# Reshaping a nanobody against ribonuclease VapC

The target was the bacterial ribonuclease VapC: MIVVDTSVVVRLVVGGRDGAEAARLFRQDPEWAGPAILISGVRRVLLGLVRRGSLTVEQAKAMCDDAALALGGRIVTVPSARVIDAALECGLSAEQAEFVVVARELGVPLATGDRAALSAARDVAIWVGTG

The starting binder was a nanobody, numbered here sequentially along its chain: EVQLLESGGGEVQPGGSLRLSCAASGFTFSLSSMSWYRQAPGKQREWVSTIGVQGITYYAESVKGRFTISRDNAKNTLYLQMSSLRAEDTAVYYCAKNKGFAILPSEENVEYWGQGTLVTVKP

The predicted pose of the binder on its target:
Amino acid sequence: MIVVDTSVVVRLVVGGRDGAEAARLFRQDPEWAGPAILISGVRRVLLGLVRRGSLTVEQAKAMCDDAALALGGRIVTVPSARVIDAALECGLSAEQAEFVVVARELGVPLATGDRAALSAARDVAIWVGTG
Amino acid sequence: EVQLLESGGGEVQPGGSLRLSCAASGFTFSLSSMSWYRQAPGKQREWVSTIGVQGITYYAESVKGRFTISRDNAKNTLYLQMSSLRAEDTAVYYCAKNKGFAILPSEENVEYWGQGTLVTVKP
């Protein structure tokens, strides 16, 4: 089991340059988990790609369903107090910090394609991307 | 070890039909998006069709309405039913395992390739 953030899930379902590392991660550990805000984040990113003309509506809907399949209902809630503490400690947004707290509570790594999260949460964060 | 073994290629008359099969092993078949590609003599390999992990199908415009991709997760087998075949369909057809759930038609998204099976549509 591994916690993933929005960037990693989007890379899995969209593919492209950074999709290879997300696919490799999924092959190694197919039990992805995250907080409920992960699903909302995926919707926001994919809808943005539709509005920019990079995806069709049908593609984005299918990718959202595929993201839900990858998570397999492994949605984890964490105490607000711990999210606030982690956000201040790490210099992260509350949204970013929630992913960190989920990983800490489960005792598993957080896979991220976000260098800010990688730098700020070195106790749990692992890199998913090129370079 | 990932293996993709295509079969069902052969010679056919224009307007004829063929069914290609791809026997897959060495990975969780039901958790991988799968595609068919083809390469005609002297041309670059081109995307033909994709089927996602939830069974949604996508087709290149040149084959839409004539080809049907399907999967049997119990048998770990990918299929391509080809009908109304034309001379321009003559190619080596490749089974492809995509990276994870990727459905966009790009070889960048292919993780493993089969050996290919030749389809020849006679003039």

Every structure and outcome below was computed rather than measured.

## 1. Phenylalanine 101 to tyrosine

The model said that changing phenylalanine 101 to tyrosine greatly weakened the interface. In the starting design, this CDR3 ring lay against the target's Leu12, Phe26, Asp66, Leu69 and Ala70. With tyrosine, the binder could not be placed reliably. The patch is mostly nonpolar, so it may have offered little compensation for burying a hydroxyl. The starting design remained the incumbent, the best design so far.

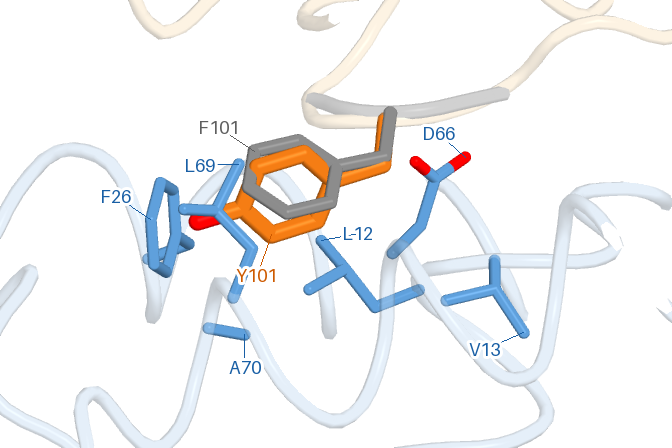
Phenylalanine 101 (gray) to tyrosine (orange), overlaid on the earlier pose, with target Leu12, Val13, Phe26, Asp66, Leu69 and Ala70 in blue. The close-ups each come from a single predicted structure, whose polar contacts are dashed; some don't hold up in repeat predictions, and the text doesn't count them.

## 2. Tyrosine 58 to phenylalanine

In terms of predicted binding, tyrosine 58 to phenylalanine was an improvement over the incumbent. Tyr58, in CDR2, had only grazed the target's Ala62. Phe58 rested against target Glu58 and Gln59, suggesting that the ring fitted their side-chain carbons better without its hydroxyl. Elsewhere, binder Phe101 reached target Val13, while binder Lys97 came near the similarly charged target Arg27. The edit was kept.

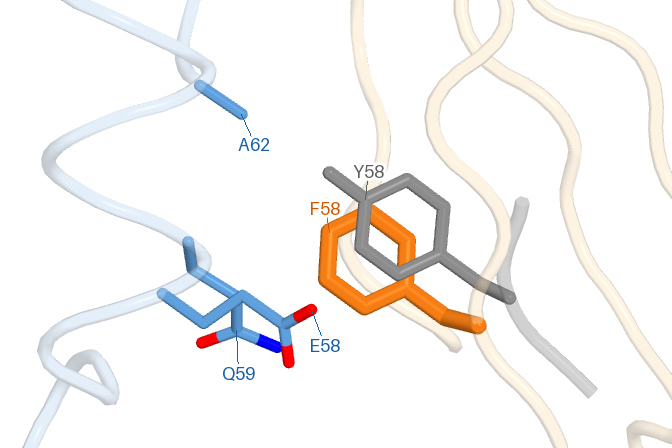
Tyrosine 58 to phenylalanine, beside target Glu58, Gln59 and Ala62.

## 3. Isoleucine 103 to valine

When isoleucine 103 was changed to valine, predicted binding fell sharply. Ile103, in CDR3, had leaned on the target's Gln59 and Met63, and the variant gave no trustworthy complex. Valine is just one carbon smaller, so that extra reach may have mattered. Isoleucine stayed.

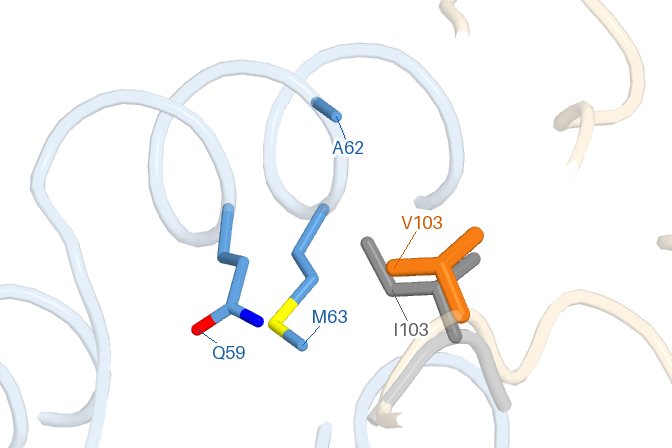
Isoleucine 103 to valine, near target Gln59, Ala62 and Met63.

## 4. Glutamate 111 to tyrosine

In silico, the affinity of the glutamate 111 to tyrosine variant declined relative to the incumbent. Glu111, in CDR3, had formed a salt bridge with the target's Arg27. Tyrosine still lay against that arginine, but a bulky neutral ring was apparently a poor trade for an acid near a positive charge. The edit was dropped.

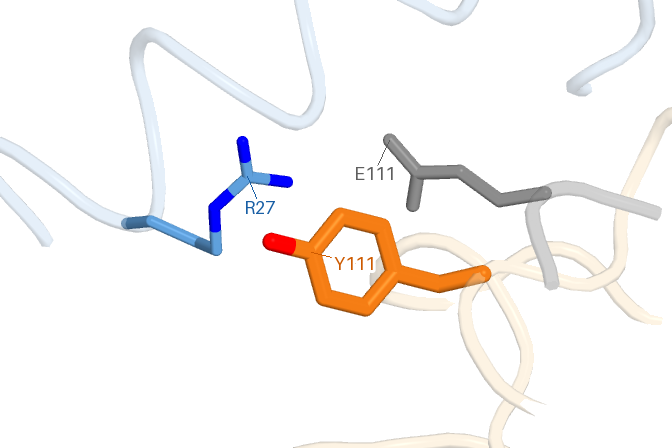
Glutamate 111 to tyrosine, next to target Arg27.

## 5. Phenylalanine 101 to arginine

The binder bearing phenylalanine 101 to arginine was predicted to engage the target far less tightly than the incumbent. The ring had touched target Leu12, Val13, Phe26, Asp66 and Leu69, whereas arginine left the binding mode unresolved. Even with Asp66 nearby, burying a charge among so many hydrophobic groups was probably costly. Phe101 was retained.

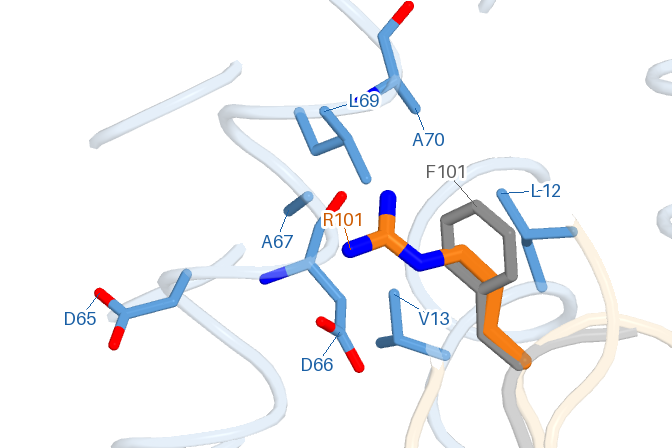
Phenylalanine 101 to arginine, overlaid on the earlier pose, among target residues including Leu12, Val13, Asp65, Asp66 and Leu69.

## 6. Valine 53 to arginine and leucine 104 to methionine

According to the model, valine 53 to arginine together with leucine 104 to methionine severely weakened the interface. Val53, in CDR2, had brushed target Asp66 and Leu69, while Leu104, in CDR3, had nestled against target Leu55, Gln59 and Met63. No dependable arrangement emerged for the variant. Arginine's bulk or methionine's different shape could have been responsible, and neither edit was kept.

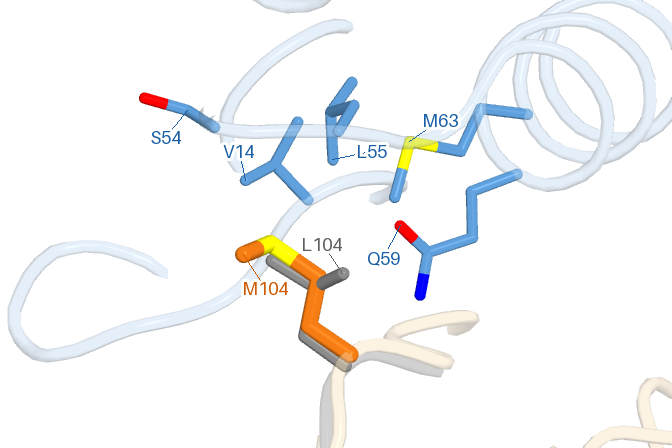
Leucine 104 to methionine, with target Val14, Ser54, Leu55, Gln59 and Met63.

## 7. Alanine 102 to glycine and glutamate 111 to aspartate

For computed binding, pairing alanine 102 to glycine with glutamate 111 to aspartate was a step forward. Ala102, in CDR3, had skimmed the target from Leu12 to Gly15. Glycine made a backbone-to-backbone hydrogen bond with Leu12, perhaps because losing the methyl allowed a closer approach. The shorter Asp111 kept the negative charge but gave up the salt bridge to target Arg27 and had no steady partner.

Binder Leu104 traded target Leu55 and Gln59 for Val14, binder Asn109 settled against target Gly16, and binder Phe101 lost target Val13. Neither edit could be credited alone, and both entered the new incumbent.

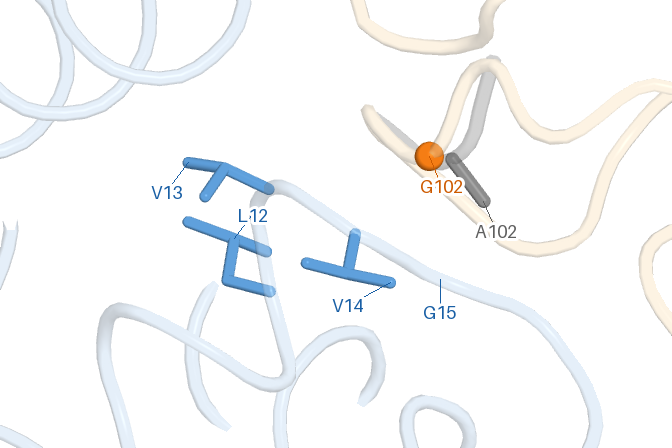
Alanine 102 to glycine, alongside target Leu12, Val13, Val14 and Gly15.

## 8. Isoleucine 56 to serine and glycine 102 to alanine

With isoleucine 56 changed to serine and glycine 102 returned to alanine, predicted binding went up. In CDR2, Ile56 had pressed on target Ala62, which the small, polar serine only brushed. Restoring Ala102 removed the backbone hydrogen bond to target Leu12.

The gains lay elsewhere: binder Leu31 met target Phe26, and binder Val53 closed onto target Asp66 and Leu69. Meanwhile, binder Gln54 lost its hydrogen bond to target Asp66, and the recent packing against target Val14 and Gly16 disappeared. The loops may have seated better overall, though the two edits' effects could not be separated. This variant became the incumbent.

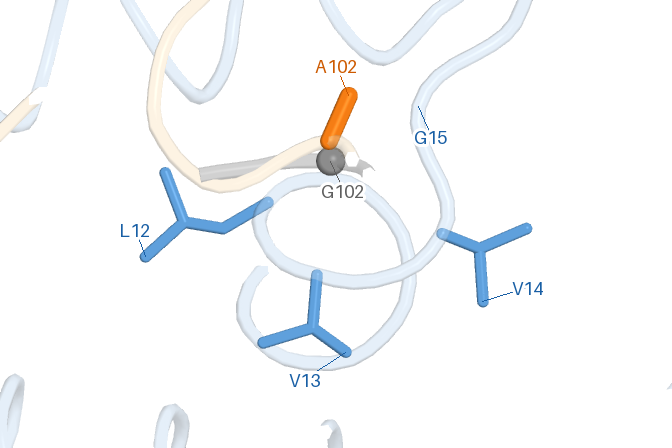
Glycine 102 to alanine, alongside target Leu12, Val13, Val14 and Gly15.

## 9. Serine 56 to tyrosine

The computed affinity of the serine 56 to tyrosine variant fell below the incumbent's. Where serine had hardly reached target Ala62, tyrosine lay against both Ala62 and Asp65 and hydrogen-bonded to the latter. These added contacts did not explain the decline. Serine stayed.

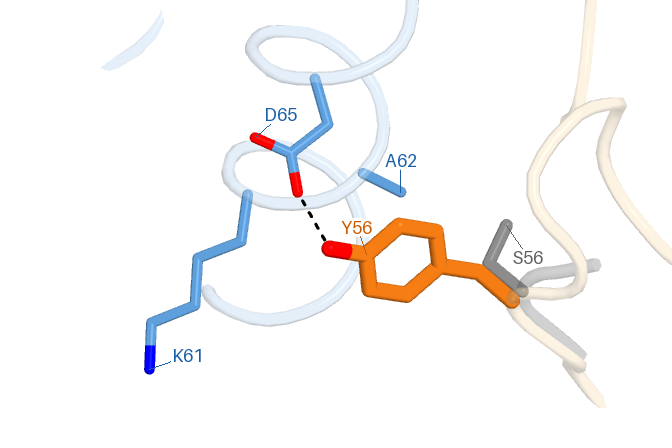
Serine 56 to tyrosine, near target Lys61, Ala62 and Asp65.

## 10. Valine 53 to aspartate and glutamine 54 to tryptophan

A binder carrying valine 53 to aspartate and glutamine 54 to tryptophan was expected to hold the target much less tightly. Val53 had sat against target Asp66 and Leu69, while Gln54 had touched Leu69 and hydrogen-bonded to the backbone of target Asp65. The variant had no convincing placement. Aspartate may have been repelled by the target's acids, and tryptophan may have been too large to stand in for glutamine. Both edits were discarded.

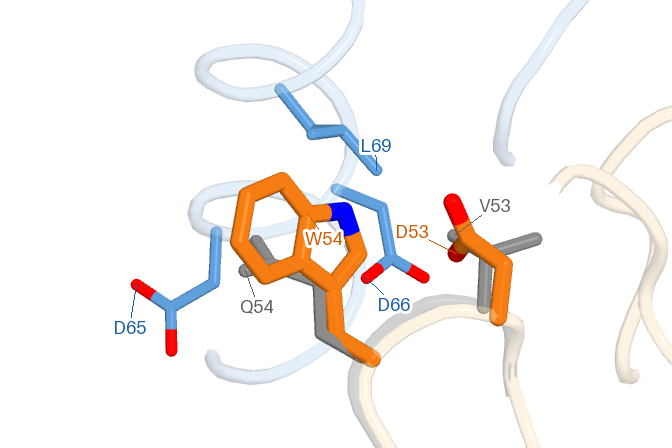
Valine 53 to aspartate and glutamine 54 to tryptophan, overlaid on the earlier pose, with target Asp65, Asp66 and Leu69.

## 11. Leucine 104 to phenylalanine

The model indicated that leucine 104 to phenylalanine weakened the interface. Leucine had spanned target Leu55, Gln59 and Met63, but the ring kept only Leu55, and binder Val53 lost its hold on target Asp66 and Leu69. Binder Gln54 gained a hydrogen bond to target Asp66, and binder Asn109 picked up target Val14 and Gly15, evidently without making up the difference. Leucine, which probably fitted better than a flat ring, was retained.

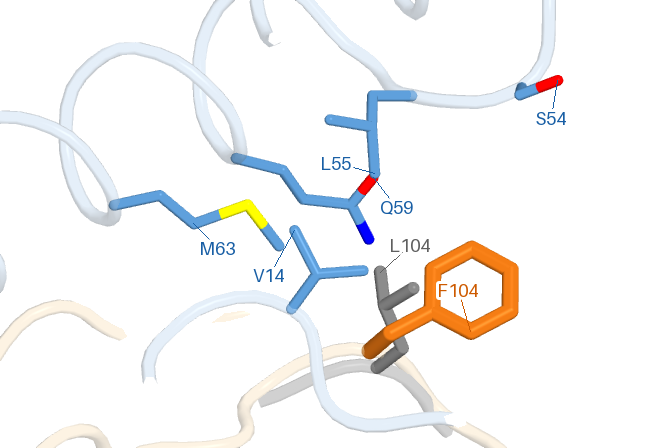
Leucine 104 to phenylalanine, with target Val14, Ser54, Leu55, Gln59 and Met63.

## 12. Phenylalanine 58 to glycine

In terms of modelled binding, phenylalanine 58 to glycine was a step backward. The ring had covered target Glu58, Gln59 and Ala62, whereas glycine made no lasting contact. Leaving that stretch of helix uncovered likely accounted for the loss, and the incumbent stood.

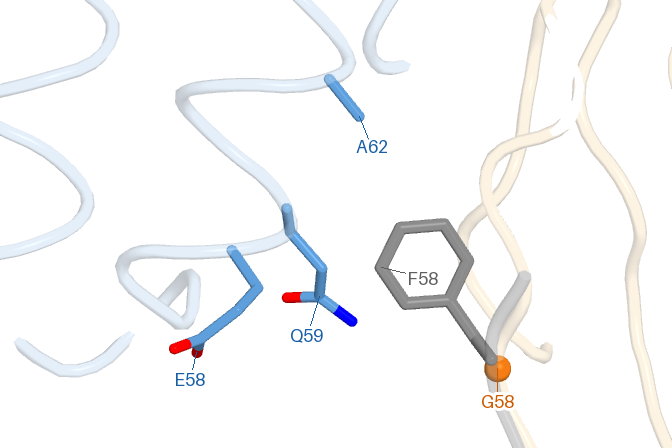
Phenylalanine 58 to glycine, facing target Glu58, Gln59 and Ala62.

## 13. Phenylalanine 58 to tyrosine and phenylalanine 101 to methionine

When phenylalanine 58 to tyrosine and phenylalanine 101 to methionine were applied together, predicted binding went down. Tyr58 made only glancing contact with target Glu58, Gln59 and Ala62. Met101 kept target Phe26, Asp66, Leu69 and Ala70 but lost Leu12 and Val13. Binder Gln54 gained packing against target Asp65, and binder Asp111 formed a salt bridge with target Arg27. This variant alone could not show which edit was costly, and neither was carried forward.

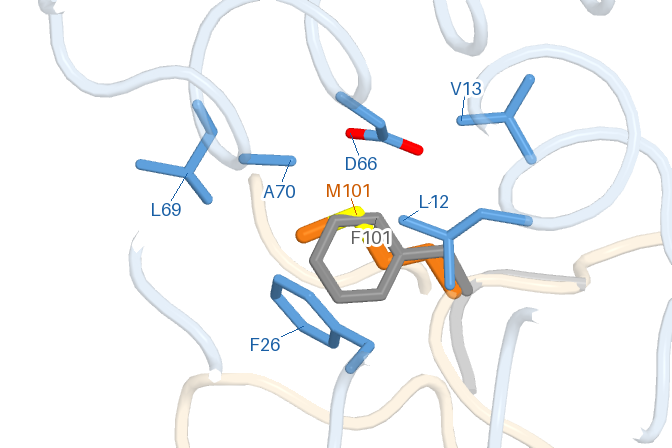
Phenylalanine 101 to methionine, among target Leu12, Val13, Phe26, Asp66, Leu69 and Ala70.

## 14. Phenylalanine 58 to tyrosine

In silico, affinity dropped steeply with phenylalanine 58 to tyrosine alone. Close contact with target Glu58, Gln59 and Ala62 again became marginal, although binder Gln54 gained a hydrogen bond to target Asp66. As in variant 2, the hydroxyl seemed to keep the ring from settling. The loss exceeded that of variant 13, suggesting that tyrosine, rather than Met101, had been the liability there. Phe58 stayed.

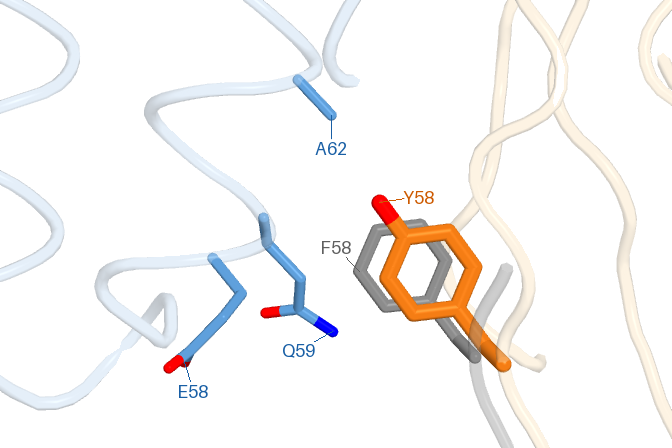
Phenylalanine 58 to tyrosine, beside target Glu58, Gln59 and Ala62.

## 15. Phenylalanine 58 to leucine and glycine 100 to alanine

The binder bearing phenylalanine 58 to leucine and glycine 100 to alanine was predicted to engage the target far less tightly. Leu58 kept target Glu58 and Gln59 but lost Ala62. In CDR3, Ala100 pressed on target Ala23, which glycine had only grazed. Binder Ser56 and Ile103 closed onto target Ala62, and binder Gln54 exchanged its hydrogen bond to the backbone of target Asp65 for simple packing. Losing the ring or crowding the loop with a methyl could each have contributed. Both edits were dropped.

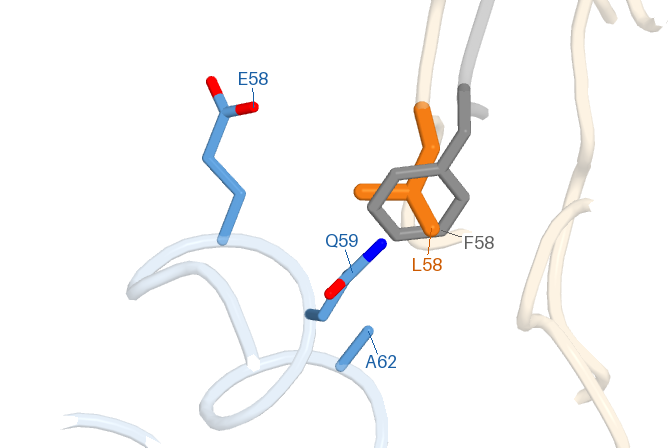
Phenylalanine 58 to leucine, against target Glu58, Gln59 and Ala62.

## What VapC wants from a binder

The best design was variant 8, which differed from the start by isoleucine 56 to serine, tyrosine 58 to phenylalanine and glutamate 111 to aspartate. Its interface was confidently modelled, and its predicted binding was far better than the starting design's.

Its sequence was: EVQLLESGGGEVQPGGSLRLSCAASGFTFSLSSMSWYRQAPGKQREWVSTIGVQGSTFYAESVKGRFTISRDNAKNTLYLQMSSLRAEDTAVYYCAKNKGFAILPSEENVDYWGQGTLVTVKP

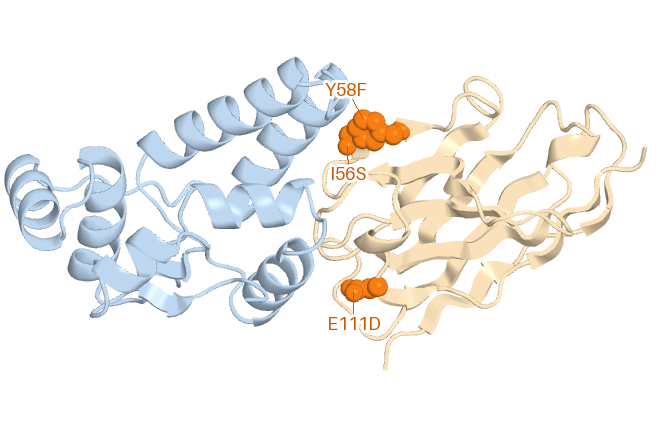
The whole final complex, with the target pale blue, the binder pale orange and the side chains that differ from the start as orange spheres.

The predictions favored well-fitted hydrophobic side chains at four binder positions: phenylalanine at 101 on the patch around target Leu12, Phe26 and Leu69; phenylalanine at 58 along target Glu58, Gln59 and Ala62; and isoleucine at 103 and leucine at 104 around target Met63. Methionine appeared tolerable at 101, though it was tried only alongside Tyr58.

Around that core, binder Val53 touched target Asp66 and Leu69, while binder Gln54, Glu108 and Asn109 hydrogen-bonded to the target backbone at Asp65, Arg17 and Gly16, respectively. A small side chain at 56 and an acid at 111 were each preferred to tyrosine.

The predictions argued against a ring hydroxyl at 58 or 101, a positive charge at 101, glycine at 58, a shorter side chain at 103 and phenylalanine at 104. Throughout, they favored a close nonpolar fit, and extra hydrogen bonds did not reliably make up for losing it.